Fitting a nanobody to an archaeal helix-turn-helix protein

An alanine on one of the target's helices offered almost no side chain to grip, and the starting nanobody met it backbone to backbone. The target was an HTH hxlR-type domain-containing protein from a Thermoprotei archaeon. All structures and binding effects described here were predicted by computer, and none was measured in the lab.

Target sequence: MGRRIRVVCPYCKQAFYVDVPLERRKGAGAHYAKQIKKLSPLHEEILQLLAEYGPCTKRRLGGLLAQRGRRISGNSLSGRLSELLGMGLVKCYRTEVREVDPETKKFRFVKKPVWELTEKGVEYILFKLGIDPL

Starting nanobody: EVQLVESGGGLVQAGGSLRLSCAASGSISVPLLMGWYRQAPGKQRVVVASILGNGRKLYSNSVKGRFTISRDNAKNTVYLQMNSLKPEDTAVYYCWLIDPSQRHYWGQGTQVTVSS

The predicted pose of the binder on its target:
Amino acid sequence: MGRRIRVVCPYCKQAFYVDVPLERRKGAGAHYAKQIKKLSPLHEEILQLLAEYGPCTKRRLGGLLAQRGRRISGNSLSGRLSELLGMGLVKCYRTEVREVDPETKKFRFVKKPVWELTEKGVEYILFKLGIDPL
Amino acid sequence: EVQLVESGGGLVQAGGSLRLSCAASGSISVPLLMGWYRQAPGKQRVVVASILGNGRKLYSNSVKGRFTISRDNAKNTVYLQMNSLKPEDTAVYYCWLIDPSQRHYWGQGTQVTVSS
């Protein structure tokens, strides 16, 4: 029998316990508590978008934020991403992204920075959703 | 309003397989998380598996290697392929979903019975 975690429904406040494998790392809750003290609502929204959509370019993240009514400058978004990178919650790497060339209207692959949740970022999101990490 | 419709439960002999499905109906964007809990008689509910919108999969140790979770975002449907079933897998399996507004939705459960 593994370690028990508590899950709470935010609507009905019903709580129940779930078992996780015994091999899971202890101390995860304390680790996330340190990271939480620095995060703004915008940081958390970015992390959630990456949990929903997977790796995103900055432009795509900006578009997704705008669809949710949050318009921010590219510089502000870069600042938030840099802060999340420094906390180890996201990673950034260059990869080929397929796009349509606006002049030729043909597909091309262009190397662009993409942002993705780290394992710590995934665990943070689960923690914030009321799903204690494994 | 989102409704979850589960299917695929039933009676199966030990060593057999079942595939559970859960479709989210209603007006909903891509779910943040979909997953499965189970509750055996006289026991508390336990996490079986979950999958984030980004495709990251999480399993309990008791099912790792035997169960596979997947999702079809176009249909807002989550699947649980259960192989090498054991009598201790007997439970009511509940579908579960968290939307982008962090609202939780629960299915009514589907019975899985594994006979020896």

Residues are numbered sequentially along each chain, without an antibody numbering scheme. The nanobody's CDR2 loop made the backbone hydrogen bonds to that alanine, Ala51, and reached the target's Glu119, Val122 and Leu126. CDR1 and CDR3 shared the target's Gln48, Glu52, Leu129 and Ile131. Each variant was built on the best design so far and compared with it, and every substitution was in the nanobody.

L32I + I98V changed CDR1's Leu32, which lay against the target's Gln48, Ala51, Glu52 and Leu129, and CDR3's Ile98, which also touched Leu129. Predicted binding was stronger, and both were kept. Ile32 let go of Ala51, Val98 held on to Leu129, and the nanobody shifted. Its framework Val47 reached the target's Leu134, while its Asn54 gained a backbone hydrogen bond with Glu52 and contact with the target's Gly54. The new seating may explain the gain, though neither substitution can be credited alone.

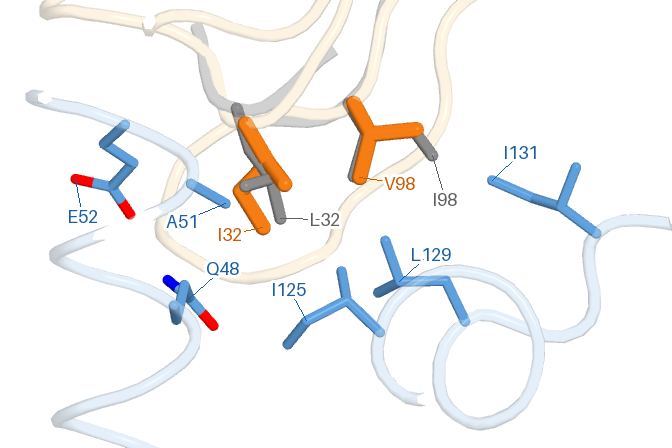
L32I + I98V near the target's Gln48, Glu52 and Leu129, with old side chains in gray, new ones in orange and target residues in blue. Only one of the repeated predictions is pictured each time, with dashes for its possible hydrogen bonds; the discussion ignores those that don't recur across predictions.

Y59K replaced a CDR2 tyrosine that only grazed the target's Leu134. The variant was predicted to bind worse. Lysine grazed Leu134 too, but the nanobody moved, pulling its Asn54 off the target's Gly54 and its Leu58 off Val122. The new charge may have disturbed how the loop sat.

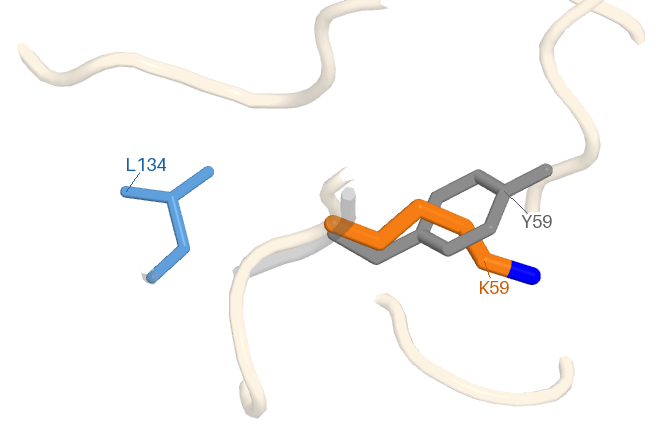
Y59K beside the target's Leu134, with the old binder laid onto the new pose.

G53T added a side chain to the CDR2 glycine whose backbone hydrogen-bonded with the target's Ala51. Predicted affinity was far lower, and no reliable binding arrangement emerged. Glycine permits close approaches and backbone angles that branched threonine resists, and this spot probably needed that freedom.

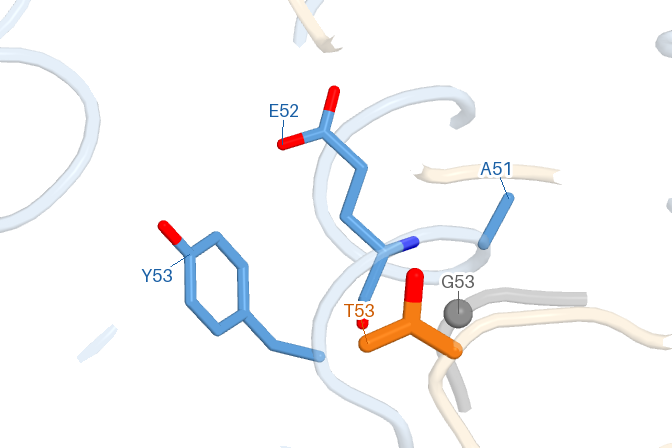
G53T laid onto the earlier design's pose, near the target's Ala51, Glu52 and Tyr53.

H104Y enlarged a CDR3 histidine that brushed the target's Leu129. It was computed to be highly unfavorable. Yet tyrosine rested on the target's Ile5, Val7 and Leu129 and hydrogen-bonded to the Leu129 backbone, and the nanobody's Leu33 gained Leu126. These additions do not explain the loss, though the shift in pose that came with them may have spoiled the overall fit.

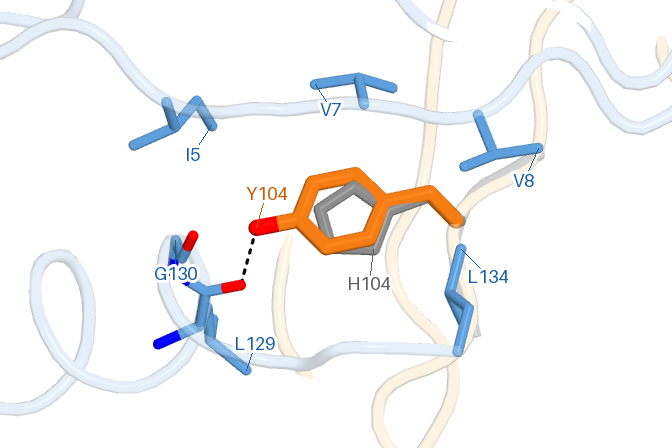
H104Y with the target's Ile5, Val7 and Leu129, the old binder laid onto the new pose.

V30R + I32L altered two CDR1 residues: Val30, against the target's Glu52 and Tyr53, and Ile32, against Gln48, Glu52 and Leu129. Predicted binding was about the same, and the pair was not adopted. Arg30 kept only Tyr53, forming no salt bridge with the nearby glutamate. Leu32 traded Glu52 for Ala51, and the nanobody's Pro100 also lost Glu52. Some packing on that glutamate appeared dispensable.

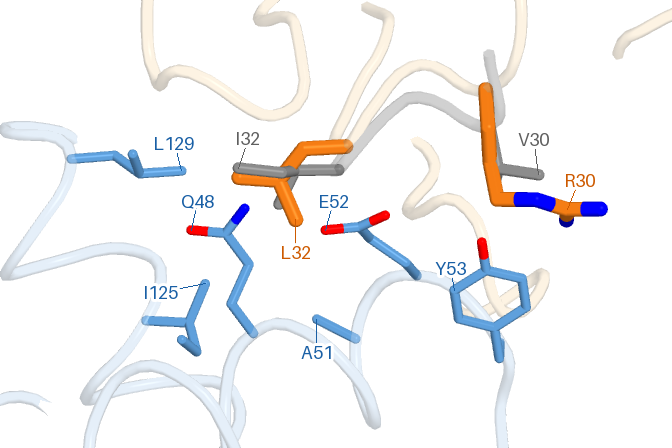
V30R + I32L among the target's Gln48, Ala51, Glu52, Tyr53 and Leu129.

Y59W + P100L changed the tyrosine skimming the target's Leu134 and a CDR3 proline that lay on Glu52, with a backbone hydrogen bond to Gln48. This variant was predicted to bind much worse and could not be placed with confidence. Losing the proline may have loosened CDR3, but the bulky tryptophan could also have been responsible.

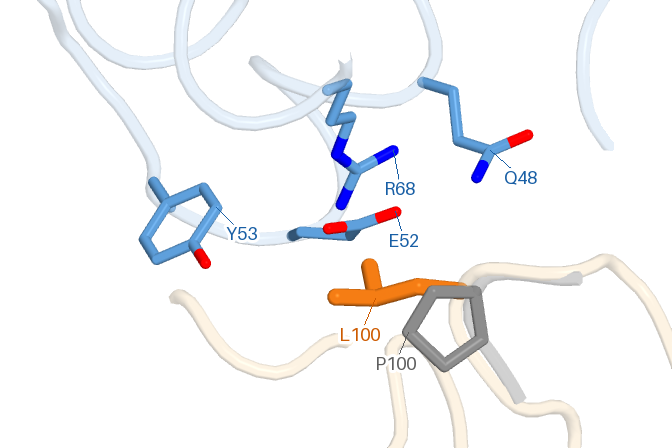
P100L laid onto the earlier design's pose, near the target's Gln48, Glu52, Tyr53 and Arg68.

G53F + R56K, both in CDR2, replaced the glycine bonded to the target's Ala51 and an arginine then in light contact with Leu117, Thr118, Glu119 and Val122. Predicted binding was far weaker, with no dependable model of the complex. Given the threonine result, a ring at position 53 was the likelier cause, although the lysine's effect could not be separated.

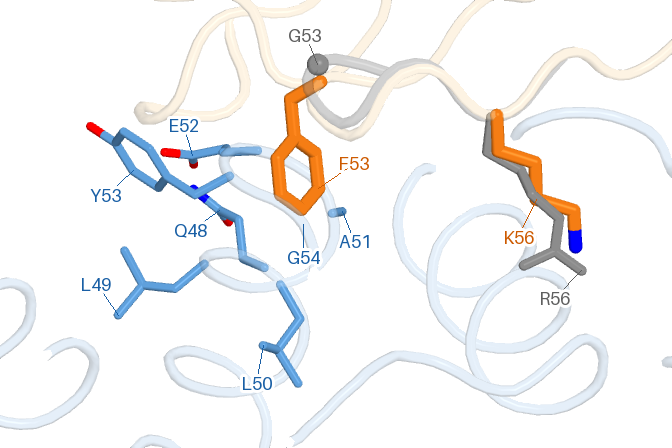
G53F + R56K laid onto the earlier design's pose, with the target's Gln48 through Gly54.

L52T put a smaller, polar residue in place of the CDR2 leucine resting on the target's Val122. The substitution was computed to be very unfavorable, and the complex became too uncertain to read contacts from. Threonine has less reach and brings a hydroxyl, both plausibly a poor match for a nonpolar patch.

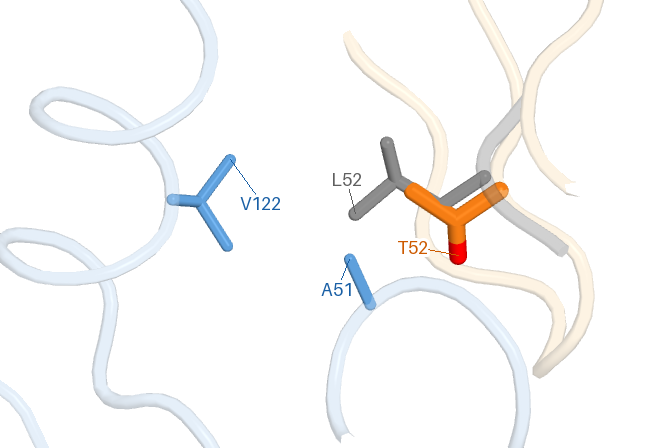
L52T laid onto the earlier design's pose, beside the target's Ala51 and Val122.

I32L + P100I changed the isoleucine on the target's Gln48, Glu52 and Leu129 and the proline on Gln48 and Glu52. Predicted affinity was much lower. Both new residues kept the same contacts, including the hydrogen bond, so those offer no explanation. Leu32 had been tolerated alongside Arg30, which points tentatively to the loss of proline's loop-stiffening ring.

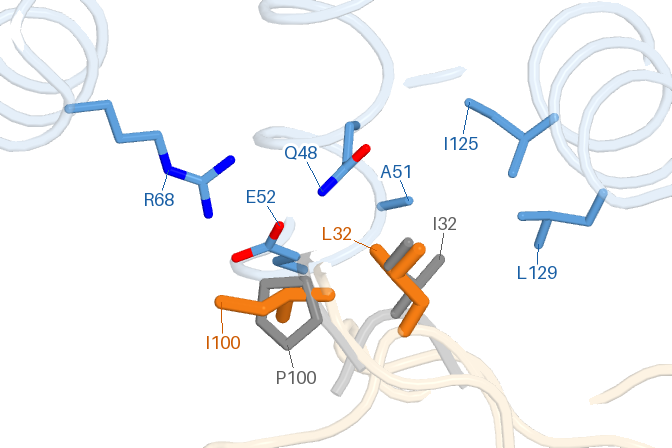
I32L + P100I near the target's Gln48, Glu52, Arg68 and Leu129.

L52V shortened the leucine on the target's Val122 while keeping it nonpolar. The nanobody was predicted to bind far worse, and its placement was uncertain. Valine and threonine are both short and branch next to the backbone, so shape probably mattered here beyond polarity alone.

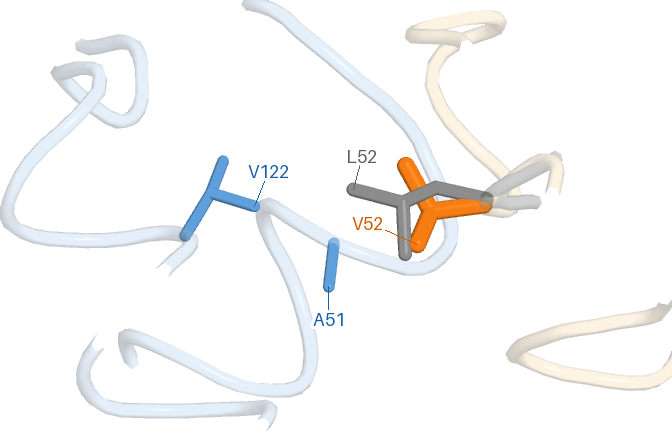
L52V laid onto the earlier design's pose, next to the target's Ala51 and Val122.

I32H introduced a polar ring where isoleucine touched the target's Gln48, Glu52 and Leu129. Predicted binding was much weaker, and no trustworthy pose was found. A flat imidazole likely fit poorly between Leu129 and the carbon stems of the two polar side chains, a space that had accepted aliphatic residues.

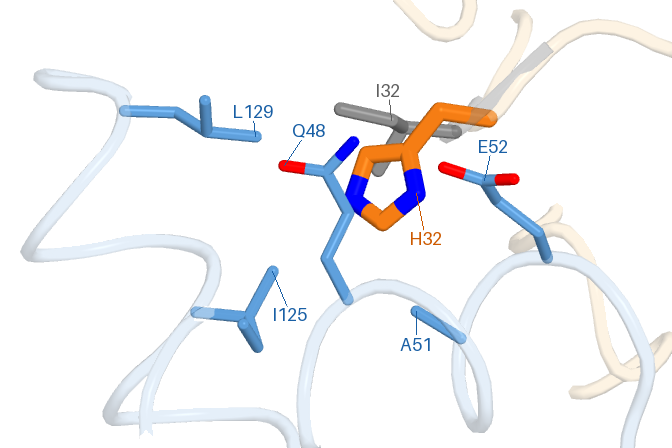
I32H laid onto the earlier design's pose, among the target's Gln48, Glu52, Ile125 and Leu129.

I32L + V98Y changed that same isoleucine and the CDR3 valine that shared the target's Leu129 with it. The pair was computed to be strongly unfavorable, leaving no convincing docked structure. Since earlier designs had accommodated Leu32, crowding by the much larger tyrosine seemed the more likely problem.

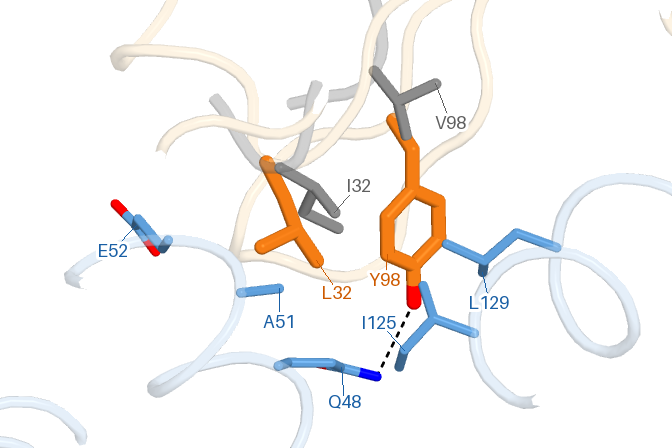
I32L + V98Y with the target's Gln48, Ala51, Glu52, Ile125 and Leu129.

P31F swapped a CDR1 proline that made only glancing contact with the target's Glu52. Predicted affinity was higher, and this became the best design so far. Phenylalanine hardly touched Glu52 either, so contacts do not account for the gain. It may have come from a change in the loop's preferred shape.

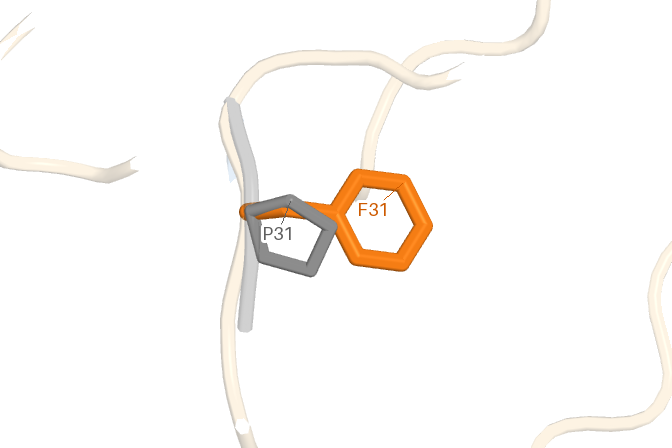
P31F, with no target residue close enough to be drawn.

L33I + N54G changed one residue each in CDR1 and CDR2. Leu33 only skimmed the target's Leu126, Leu129 and Ile131. Asn54 touched the target's Ala51 and Gly54 and hydrogen-bonded to the backbones of Leu50, Ala51 and Glu52. The variant was predicted to bind better, and both substitutions were carried forward. Ile33 settled against Ile131, the new glycine kept the backbone bonds to Ala51 and Glu52, and the nanobody's Leu52 gained Ala51. Better nonpolar packing, an easier turn or both could have outweighed the lost asparagine contacts.

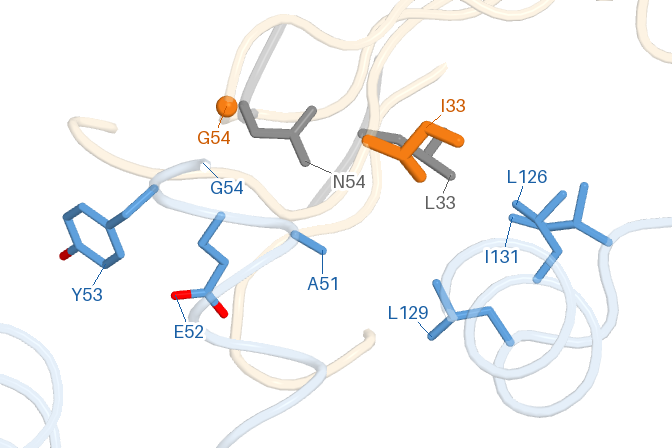
L33I + N54G near the target's Ala51, Glu52, Gly54, Leu126, Leu129 and Ile131.

L52W enlarged the leucine now spanning the target's Ala51 and Val122. Predicted binding was far weaker. Tryptophan added Ile125 and Leu126, and the nanobody's His104 reached Ile131. However, its Val30 lost Tyr53, its Ile32 lost Leu129, and its Gly54 lost the backbone bond to Ala51. The large ring seemed to act as a wedge, so this position apparently suited neither shorter nor bulkier residues.

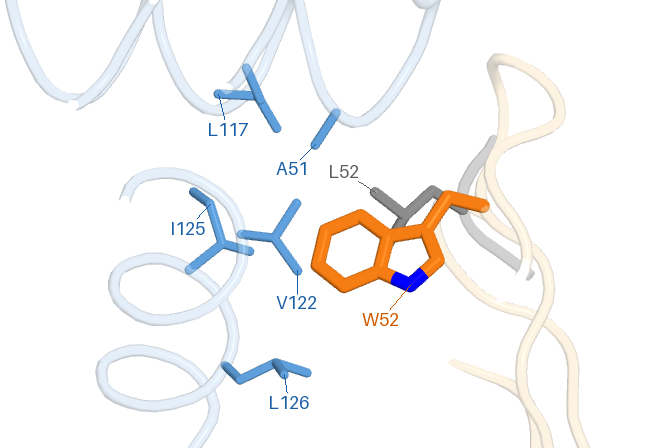
L52W against the target's Ala51, Val122, Ile125 and Leu126.

G54Q + L58K replaced the CDR2 glycine bonded to the target's Ala51 and Glu52 and the leucine covering Val122, Leu126 and Leu134. Predicted affinity was lower. Glutamine preserved the backbone bonds and touched the target's Ala51 and Gly54, but Lys58 lost Val122 and the nanobody's Leu52 lost Ala51. A charge on the nonpolar patch or a side chain back in the turn could each have contributed.

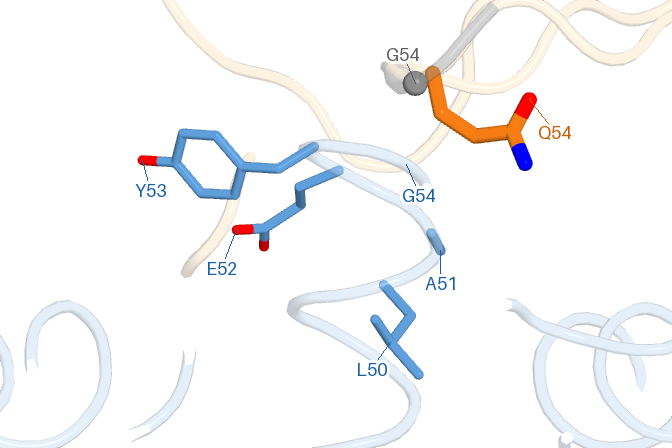
G54Q beside the target's Leu50, Ala51, Glu52, Tyr53 and Gly54.

H104E changed the CDR3 histidine, which by then hydrogen-bonded to the backbone of the target's Leu129. Predicted binding was essentially unchanged, and histidine stayed. Glutamate lost the bond and only brushed Leu129, suggesting that the bond contributed little, even though this position had not tolerated tyrosine.

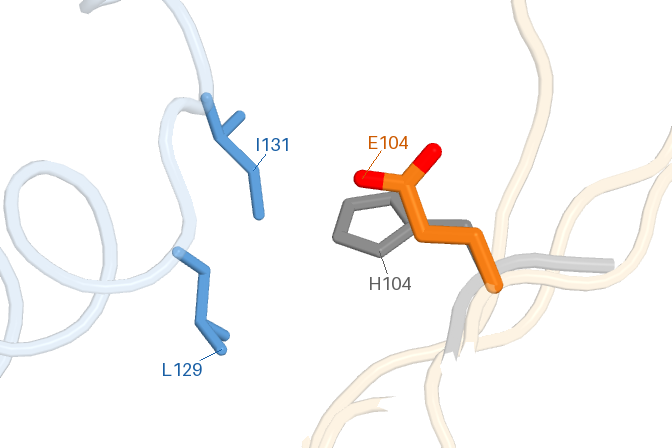
H104E near the target's Leu129 and Ile131.

Y59G removed the side chain of the tyrosine grazing the target's Leu134. The variant was predicted to bind about as well and was not kept. Glycine remained in faint contact with Leu134, while the nanobody's Leu52 lost Val122. The ring thus seemed dispensable, and the earlier loss with lysine probably came from what lysine introduced.

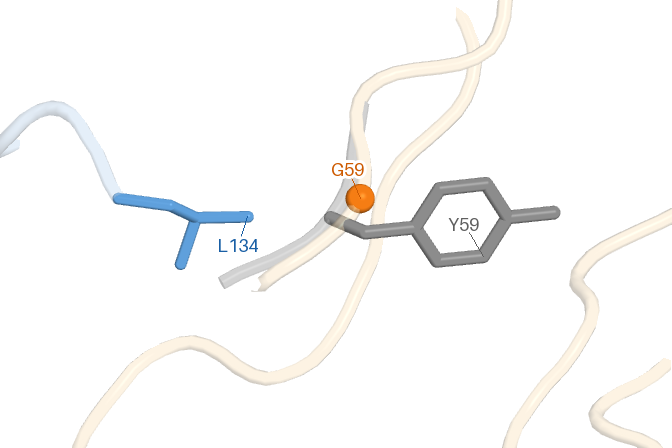
Y59G next to the target's Leu134.

The best design overall carried P31F + L32I + L33I + N54G + I98V. It was predicted to bind far better than the starting nanobody, with a confidently modelled interface.

Final nanobody: EVQLVESGGGLVQAGGSLRLSCAASGSISVFIIMGWYRQAPGKQRVVVASILGGGRKLYSNSVKGRFTISRDNAKNTVYLQMNSLKPEDTAVYYCWLVDPSQRHYWGQGTQVTVSS

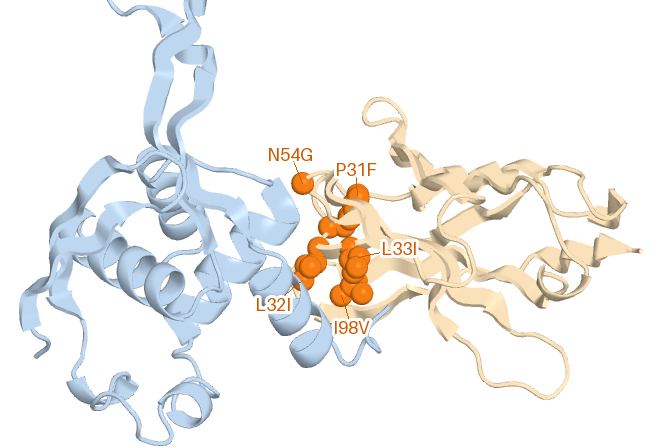
The whole final complex, with the target in pale blue, the nanobody in pale orange and side chains that differ from the start as orange spheres.

For this target, the predictions favor a CDR2 turn that meets the backbone of Ala51 and Glu52, with glycine at nanobody position 53 and perhaps at 54. They favor medium aliphatic side chains on the nonpolar surface: the nanobody's Leu52 on Ala51 and Val122, Leu58 across Val122, Leu126 and Leu134, Ile32 and Val98 on Leu129, and Ile33 on Ile131. They also favor phenylalanine at 31 and, less certainly, proline at 100. The final model had further support from the nanobody's Trp96 on Ile131, Val47 on Leu134, Gln102 bonded to Gln48 and Arg56 in a salt bridge with Glu116, though none of these was tested alone.

The predictions argue against a side chain at nanobody position 53, shorter or bulkier residues at 52, histidine at 32, lysine at 59, and tyrosine at 104 or probably 98. Large rings that reached more of the target while displacing other parts of the nanobody were predicted to bind much worse, so a close fit appeared to matter more than added contact.